# A helical minibinder against the relaxosome protein MobC

A phenylalanine stands out from a loop between two helices of the target, the plasmid mobilization relaxosome protein MobC from Varibaculum. It marks one end of a long, mostly nonpolar surface edged with arginines, along which a 65-residue minibinder lays its own two helices. All structures and effects described here come from computation and have not been measured.

Target sequence: MSRRQPNARGSYTRVVKAKVTESDYEKITSAASRAGMSIAAWIVKRAATDPEVLQTIDVEGLAEAVTQLRIQQRTLAGMATNLNQLAHWANANENFPATAIQFTQVIDTQRQRCAEVVDALRELLP

Starting binder: MFREELEEVIEILERFEDGYDEFPDKIKDVKDSDDKEEKIKFLKELIKFLKDSGKDIEELIEILE

A model of the two together, with the target as the first chain:
Amino acid sequence: MSRRQPNARGSYTRVVKAKVTESDYEKITSAASRAGMSIAAWIVKRAATDPEVLQTIDVEGLAEAVTQLRIQQRTLAGMATNLNQLAHWANANENFPATAIQFTQVIDTQRQRCAEVVDALRELLP
Amino acid sequence: MFREELEEVIEILERFEDGYDEFPDKIKDVKDSDDKEEKIKFLKELIKFLKDSGKDIEELIEILE
């Protein structure tokens, strides 16, 4: 080899051997099974994957979760401002605004967004 | 991997999920109540919950960024 081997060849004709602890073997086997791959294929894919691509995948999932939380934050801030105005009206008139039923749908939408963010974050956990 | 931080954010969001689930039913119950003081008290509680949630969500974003 006249240089470091940066690129994969077309066939897998070389063998790499490694000894692992029982604990690591269990983790590797479990990860390969979840991916629907053989242990060997999973190891090669993991080791050969560009670290920048792996970081991009993690970043994309995390960035989407953050985007959803920012949307929720803006929605909550806008809704709370409107509710402050309605609270002042309600105090002055000693009554509950008839439009309060509209908040049920907005609140349910925020509940659903929380659930979706939770699901997305759980997918980032090992 | 930031497992502990992700788990903390998830737990806090699940508590928000529970709170958001309670308010639609309470709005329906309070809307038709004859007790004006209870109606105004509930409206103030809802505003406080929404404001606190917004502040807490800002903190969750900072953890994740």

Mutations always refer to the binder. Each design is built on the current lead, initially the starting binder, and compared with it.

## The helix faces and the binder's C-terminus

Design 1 is p.Leu6Trp + p.Leu13Tyr + p.Glu58Tyr + p.Glu65Asp. Leu6 rests on target Leu124 and Leu125, and Leu13 on target Leu69, Val117 and Val118. Glu58 has no stable partner, while Glu65 forms a salt bridge with target Arg70. The design is predicted to bind far worse. It cannot be placed reliably on the target, possibly because the aromatic rings overfill spaces suited to leucine.

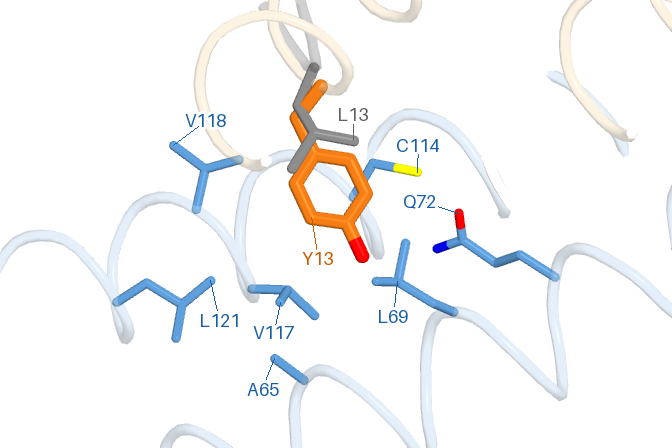
Binder p.Leu13Tyr, with the old side chain in gray, the new one in orange, and target residues including Leu69, Val117 and Val118 in blue. Here and below, any dashes link polar atoms that lie close in one sampled model; the text follows the consensus of the predictions, so the two can differ.

Design 2 combines p.Lys36Arg + p.Leu60Val + p.Leu64Ile. Lys36 meets target Glu94, Leu60 grazes target Leu69, and Leu64 lies against target Leu62 and Val66. Predicted affinity is much lower, and no dependable binding mode emerges. Although the mutations are conservative, two β-branched side chains may weaken the end of the binder's second helix.

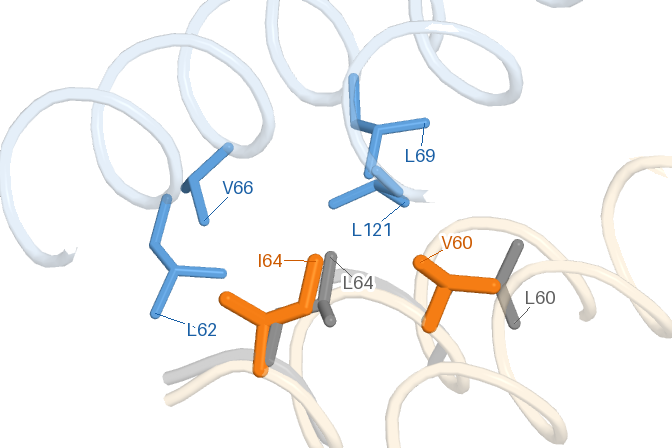
Binder p.Leu64Ile + p.Leu60Val near target Leu62, Val66, Leu69 and Leu121.

Design 3 carries p.Glu17Val + p.Glu22Asp + p.Ile47Leu. Glu17 touches target Arg111 and Ala115, Ile47 touches target Leu83 and Asn84, and Glu22 makes no lasting contact. The result is inferior by the score. Val17 trades target Ala115 for Cys114 and Leu47 adds target Ala80, but binder Tyr20 loses its hydrogen bond to target Gln72, which may outweigh the added packing.

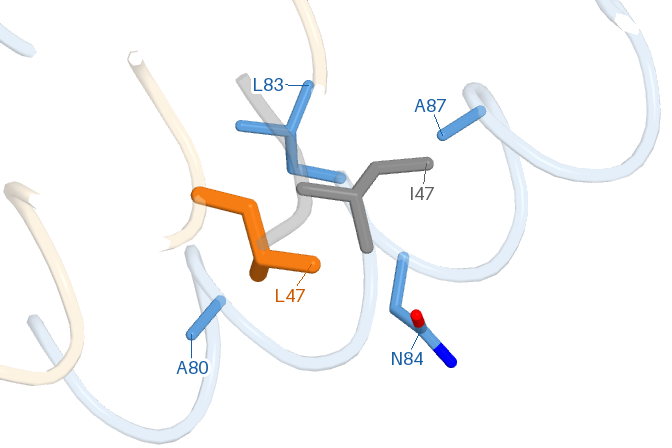
Binder p.Ile47Leu beside target Ala80, Leu83, Asn84 and Ala87.

## The target's loop and the flanking helices

Design 4 is p.Ile27Val + p.Lys39Glu + p.Glu58Gln + p.Glu65Asp. Ile27 sits on target Ile101 and Thr104, Lys39 leans on target Phe96, Glu58 is unengaged, and Glu65 pairs with target Arg70. The combination is computed to be strongly unfavorable. Shorter side chains at 27 and 65 could loosen both ends of the interface, but the modelled complex is too uncertain to tell.

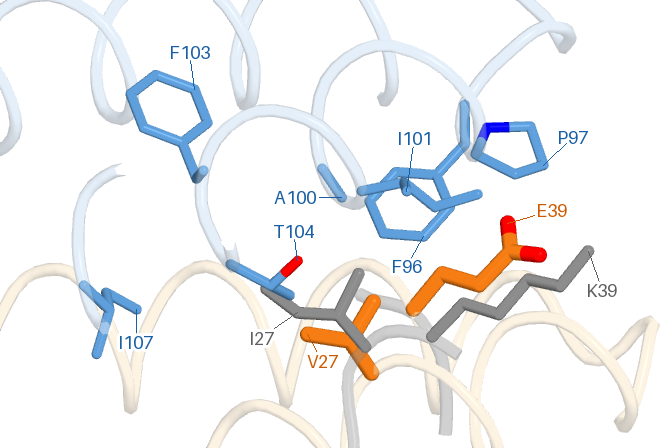
Binder p.Ile27Val + p.Lys39Glu around target Phe96, Ile101 and Thr104.

Design 5 brings p.Met1Pro + p.Arg3Glu + p.Lys36Asp + p.Ile40Asp. Met1 brushes target Asp58, and the other three meet target Leu125, Glu94 and Ala90, respectively. Predicted affinity is far lower, with no credible placement. The aspartates may put unwelcome negative charge near target Glu94.

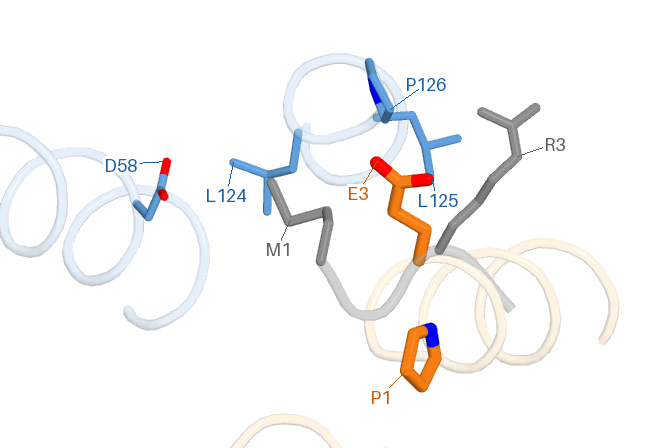
Binder p.Arg3Glu + p.Met1Pro, laid onto the earlier design's pose, with target Asp58, Leu124, Leu125 and Pro126.

In design 6, p.Glu17Pro + p.Ile47Asp + p.Leu50Met alter the middle of the interface. Glu17 lies by target Arg111 and Ala115, Ile47 by target Leu83 and Asn84, and Leu50 by target Met79 and Leu83. This variant is predicted to bind worse. Met50 adds target Leu76, but Pro17 keeps only target Arg111 and Asp47 only target Leu83. Binder Tyr20 again loses its hydrogen bond, perhaps because proline distorts the helix a turn away.

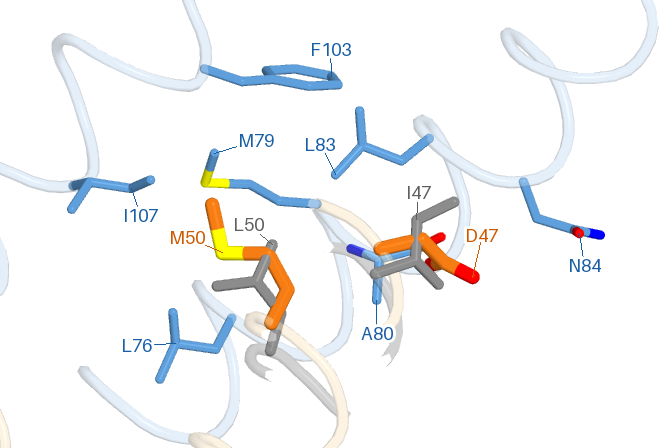
Binder p.Leu50Met + p.Ile47Asp facing target Leu76, Met79, Leu83 and Asn84.

Design 7 joins p.Glu17Asp + p.Lys36Arg + p.Glu58Ile + p.Ile61Lys. Glu17 adjoins target Arg111, Lys36 adjoins target Glu94, Glu58 is free, and Ile61 covers target Leu69 and Arg70. By the score it is greatly inferior, and its position on the target is unresolved. Lys61 is a plausible cause, since it puts positive charge where a nonpolar side chain met an arginine.

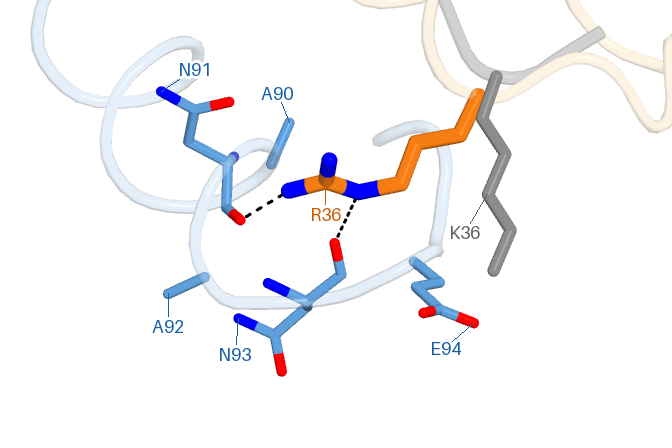
Binder p.Lys36Arg next to target Ala90 through Glu94.

Design 8 introduces p.Leu13Glu + p.Glu17Arg + p.Lys28Gln. Leu13 nestles among target Leu69, Val117 and Val118, Glu17 meets target Arg111 and Ala115, and Lys28 skims target Ile101. The binder is predicted to bind much worse and has no trustworthy pose. Burying a carboxylate at 13 is probably costly, and Arg17 may repel target Arg111.

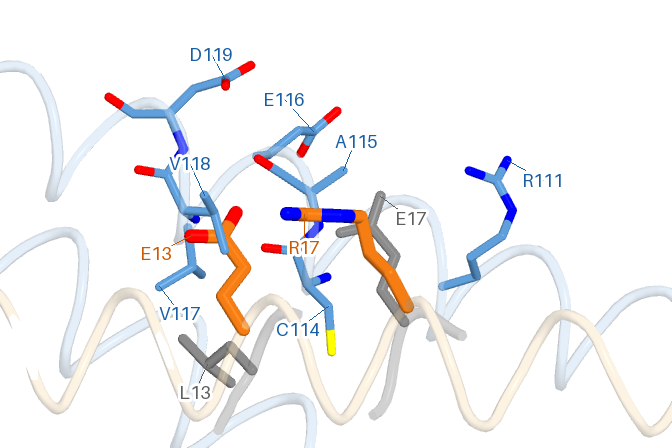
Binder p.Leu13Glu + p.Glu17Arg, laid onto the earlier design's pose, near target Arg111, Cys114, Val117 and Val118.

Design 9 is p.Lys31Tyr + p.Leu46Ile + p.Ile47Glu. Lys31 touches target Phe96, while Leu46 and Ile47 share target Leu83. The set is computed to be unfavorable. Tyr31 spreads onto target Ala98 and Ile101 and Ile46 keeps its partner, but Glu47 leaves target Leu83 and the hydrogen bond of binder Tyr20 disappears. Together with design 6, this suggests that acids suit position 47 poorly.

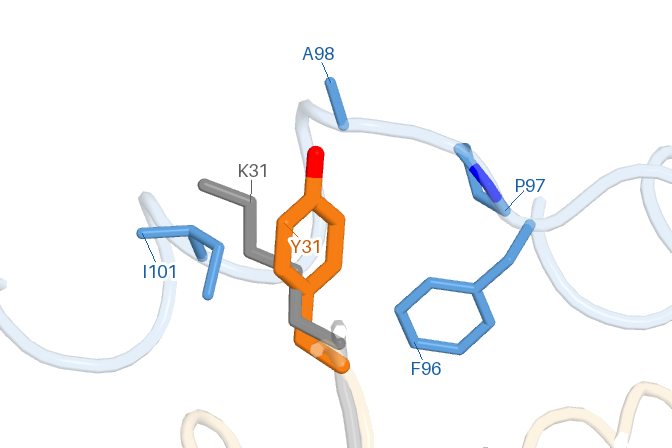
Binder p.Lys31Tyr against target Phe96, Pro97, Ala98 and Ile101.

Design 10 contains p.Ile27Met + p.Ile40Asp + p.Glu65Gln. Ile27 contacts target Ile101 and Thr104, Ile40 contacts target Ala90, and Glu65 bridges to target Arg70. Predicted affinity is much lower, so the starting binder remains the current lead. No new contacts can be trusted, though charging position 40 and neutralizing position 65 are both reasonable suspects.

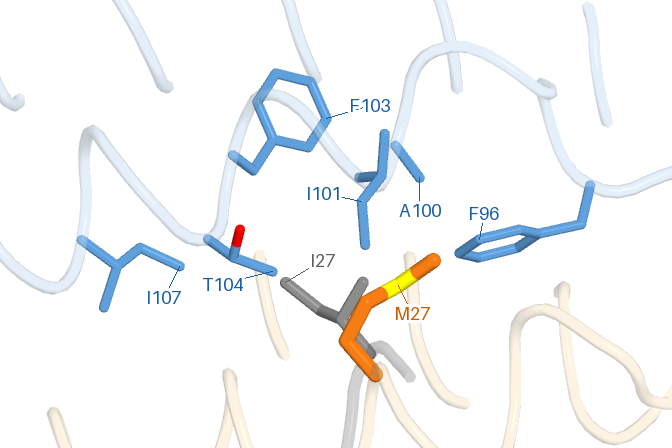
Binder p.Ile27Met, laid onto the earlier design's pose, among target Phe96, Ile101, Phe103 and Thr104.

## The surface around target Ile107 and Leu83

Design 11 makes p.Arg3Glu + p.Pro24Ile + p.Lys39Gln. Arg3 lies on target Leu125, Pro24 on target Thr104 and Ile107, and Lys39 on target Phe96. It is predicted to bind better and becomes the current lead, with all three mutations carried forward. Glu3 adds target Pro126, Ile24 meets target Ile107 and Asp108, and Gln39 stays on target Phe96. Removing a proline may steady the first helix, although its share cannot be separated from the others.

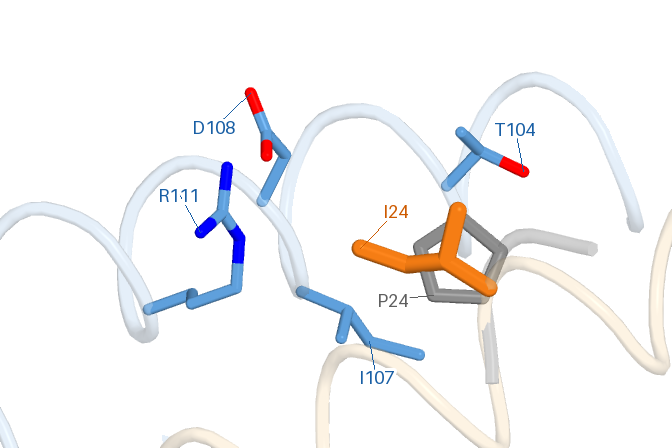
Binder p.Pro24Ile, with the old binder laid onto the new pose, by target Thr104, Ile107, Asp108 and Arg111.

Design 12 is p.Phe2Leu + p.Tyr20Ser + p.Lys36Glu + p.Ile40Asn. Tyr20 hydrogen-bonds to target Gln72 and lies among target Leu76, Ile107, Gln110, Arg111 and Cys114. Phe2 grazes target Leu62, Lys36 now bonds to the backbone of target Ala90, and Ile40 touches target Asn91. The outcome is far inferior by the score. Ser20 retains only target Arg111, and the other new residues make faint contact at most. Losing the ring probably leaves a gap at the center of the interface.

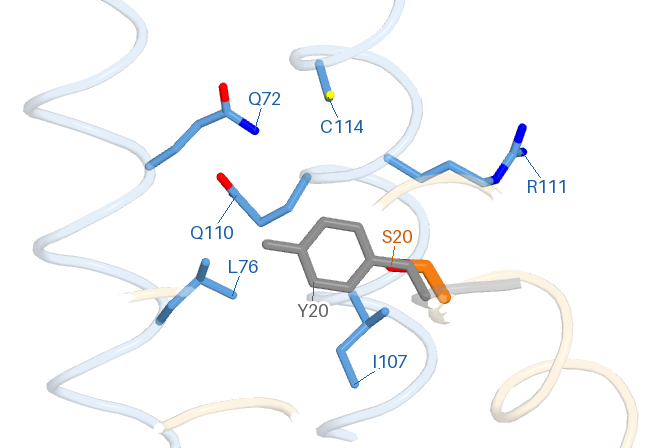
Binder p.Tyr20Ser amid target Gln72, Leu76, Ile107, Gln110, Arg111 and Cys114.

Design 13 combines p.Leu6Ile + p.Phe23Met + p.Ile47Leu. Leu6 touches target Leu125, Phe23 has no regular partner, and Ile47 meets target Leu83 and Asn84. Predicted affinity is higher, making this the current lead. Ile6 adds target Leu121 and Leu124, Met23 just reaches target Ile107, and Leu47 adds target Ala80. Broader nonpolar packing is a likely reason. Design 3 also contains p.Ile47Leu, a reminder that a combined result is no verdict on each mutation.

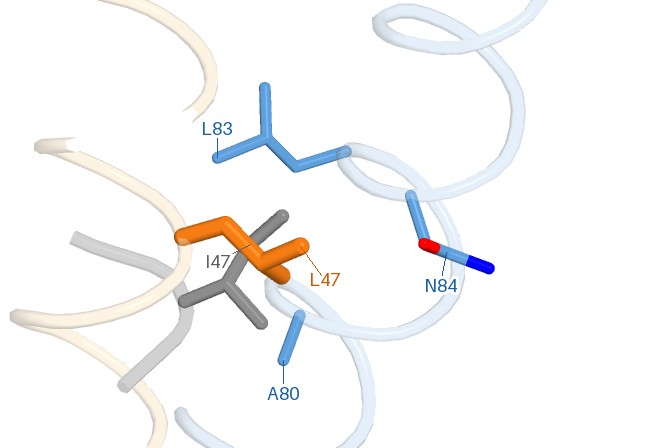
Binder p.Ile47Leu with target Ala80, Leu83 and Asn84.

Design 14 applies p.Ile24Leu + p.Leu43Thr + p.Glu65Leu. Ile24 spans target Thr104, Ile107 and Asp108, Leu43 spans target Ala87, Phe96 and Pro97, and Glu65 meets target Val66 and Arg70. The change is computed to be highly unfavorable. Leu24 keeps the same partners, but Thr43 leaves the target's loop to touch its Leu83 and Ala87, and Leu65 holds only target Val66. The lost loop packing and salt bridge seem the likelier causes.

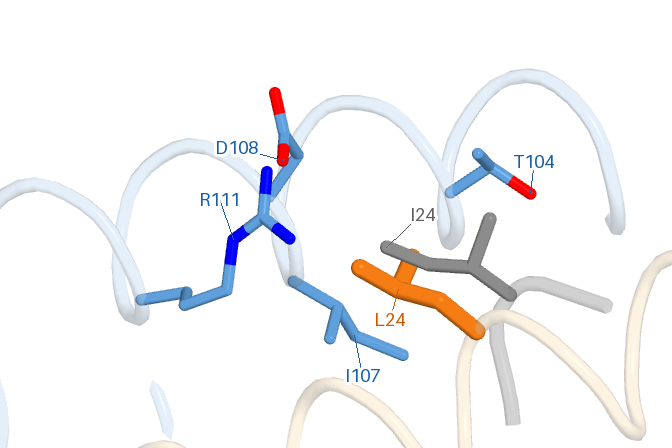
Binder p.Ile24Leu alongside target Thr104, Ile107, Asp108 and Arg111.

## The surface around target Leu76

Design 15 carries p.Phe16Leu + p.Lys31Ile + p.Leu50Ile + p.Ser53Ala. In the current lead, Phe16 touches target Cys114, Lys31 touches target Ile101, Leu50 rests on target Met79 and Ala80, and Ser53 skims target Leu76. The design is superior by the score, and all four mutations are kept. Ile50 adds target Leu76, Leu83 and Ile107, and Ile31 adds target Phe96, while Leu16 and Ala53 make only glancing contact. The gain plausibly comes from the isoleucines bridging the target's helices and covering its loop.

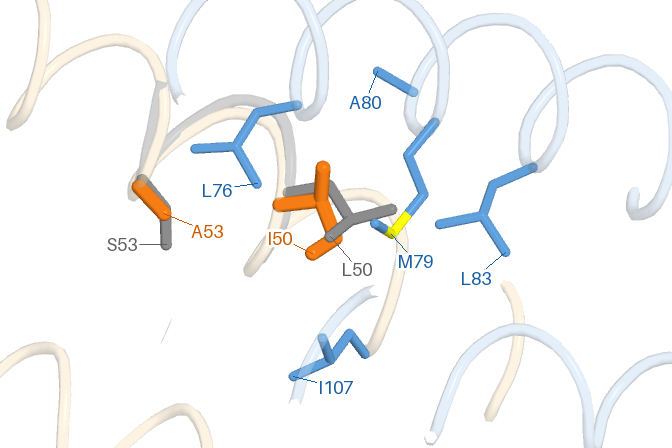
Binder p.Leu50Ile + p.Ser53Ala opposite target Leu76, Met79, Ala80, Leu83 and Ile107.

Design 16 is p.Ile40Val + p.Ile57Leu + p.Glu58Lys. Ile40 covers target Ala90, Asn91 and Glu94, Ile57 covers target Leu69, Gln72 and Gln73, and Glu58 brushes target Gln73. Predicted affinity is lower. Val40 only grazes target Asn93, Leu57 exchanges target Leu69 for Leu76, and Lys58 remains peripheral. Binder Ile31 also leaves target Phe96, so looser packing at the loop may be responsible.

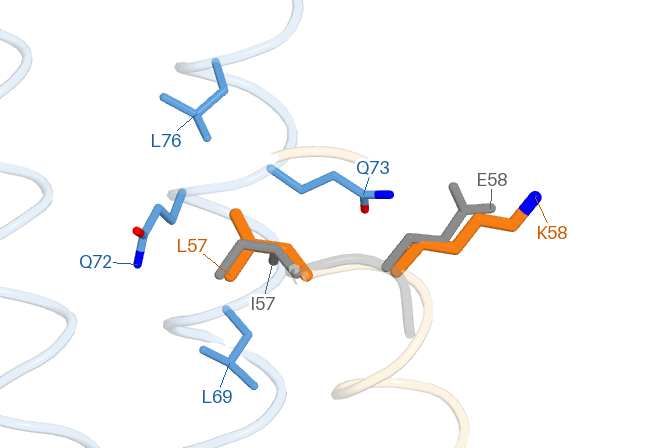
Binder p.Ile57Leu + p.Glu58Lys along target Leu69, Gln72, Gln73 and Leu76.

Design 17 brings p.Glu3Ile + p.Glu17Arg + p.Ile50Tyr. Glu3 touches target Leu125 and Pro126, Glu17 touches target Arg111, Cys114 and Ala115, and Ile50 fills the patch around target Met79 and Ile107. It is predicted to bind far worse. Ile3 and Tyr50 keep their predecessors' partners, whereas Arg17 retains only target Arg111. Repulsion between these arginines is plausible, and tyrosine may crowd position 50, though the contacts do not show this.

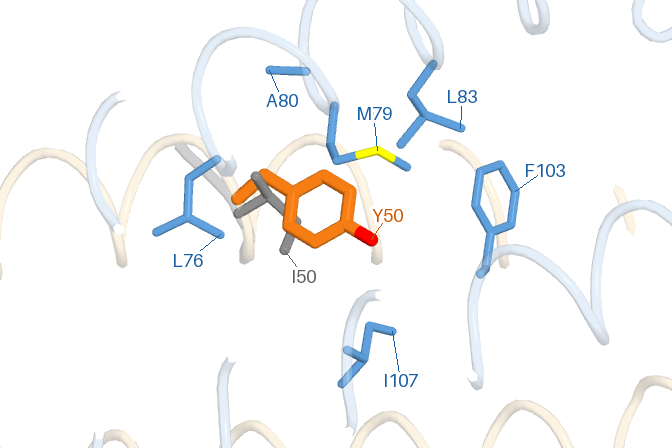
Binder p.Ile50Tyr, with the old binder laid onto the new pose, among target Leu76, Met79, Leu83, Phe103 and Ile107.

## The whole interface

Design 15 is the best overall and is predicted to bind far better than the starting binder. It accumulates p.Arg3Glu + p.Leu6Ile + p.Phe16Leu + p.Phe23Met + p.Pro24Ile + p.Lys31Ile + p.Lys39Gln + p.Ile47Leu + p.Leu50Ile + p.Ser53Ala.

Final binder: MFEEEIEEVIEILERLEDGYDEMIDKIKDVIDSDDKEEQIKFLKELLKFIKDAGKDIEELIEILE

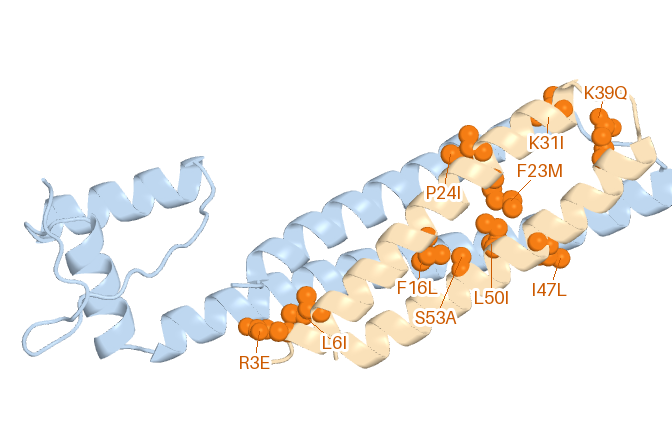
The whole final complex, with the target in pale blue, the binder in pale orange, and side chains that differ from the start as orange spheres.

Because every design changes several residues, preferences at single positions are inferences. The predictions favor a continuous aliphatic face on both binder helices. On the first, Ile6, Ile10 and Leu13 cover the target from Cys114 to Leu125, while Ile24, Ile27 and Ile31 follow it from Asp108 back to Phe96. On the second, Ile40 and Leu43 engage the target's loop, Leu47 and Ile50 fill the area around target Leu83, and Ile57, Ile61 and Leu64 extend the packing to target Leu62.

They also favor a central tyrosine at binder position 20, whose hydrogen bond to target Gln72 is lost in several inferior designs. Glutamates belong near the target's arginines: binder Glu14 by Arg122, Glu17 by Arg111, and Glu65 by Arg70.

The predictions disfavor charge at nonpolar binder positions 13, 40, 47 and 61, smaller side chains at 20, 40 and 43, and proline within the first helix. Aromatic rings at 6, 13 or 50 appear only in designs with much lower predicted affinity, so leucine or isoleucine is the better-supported choice there.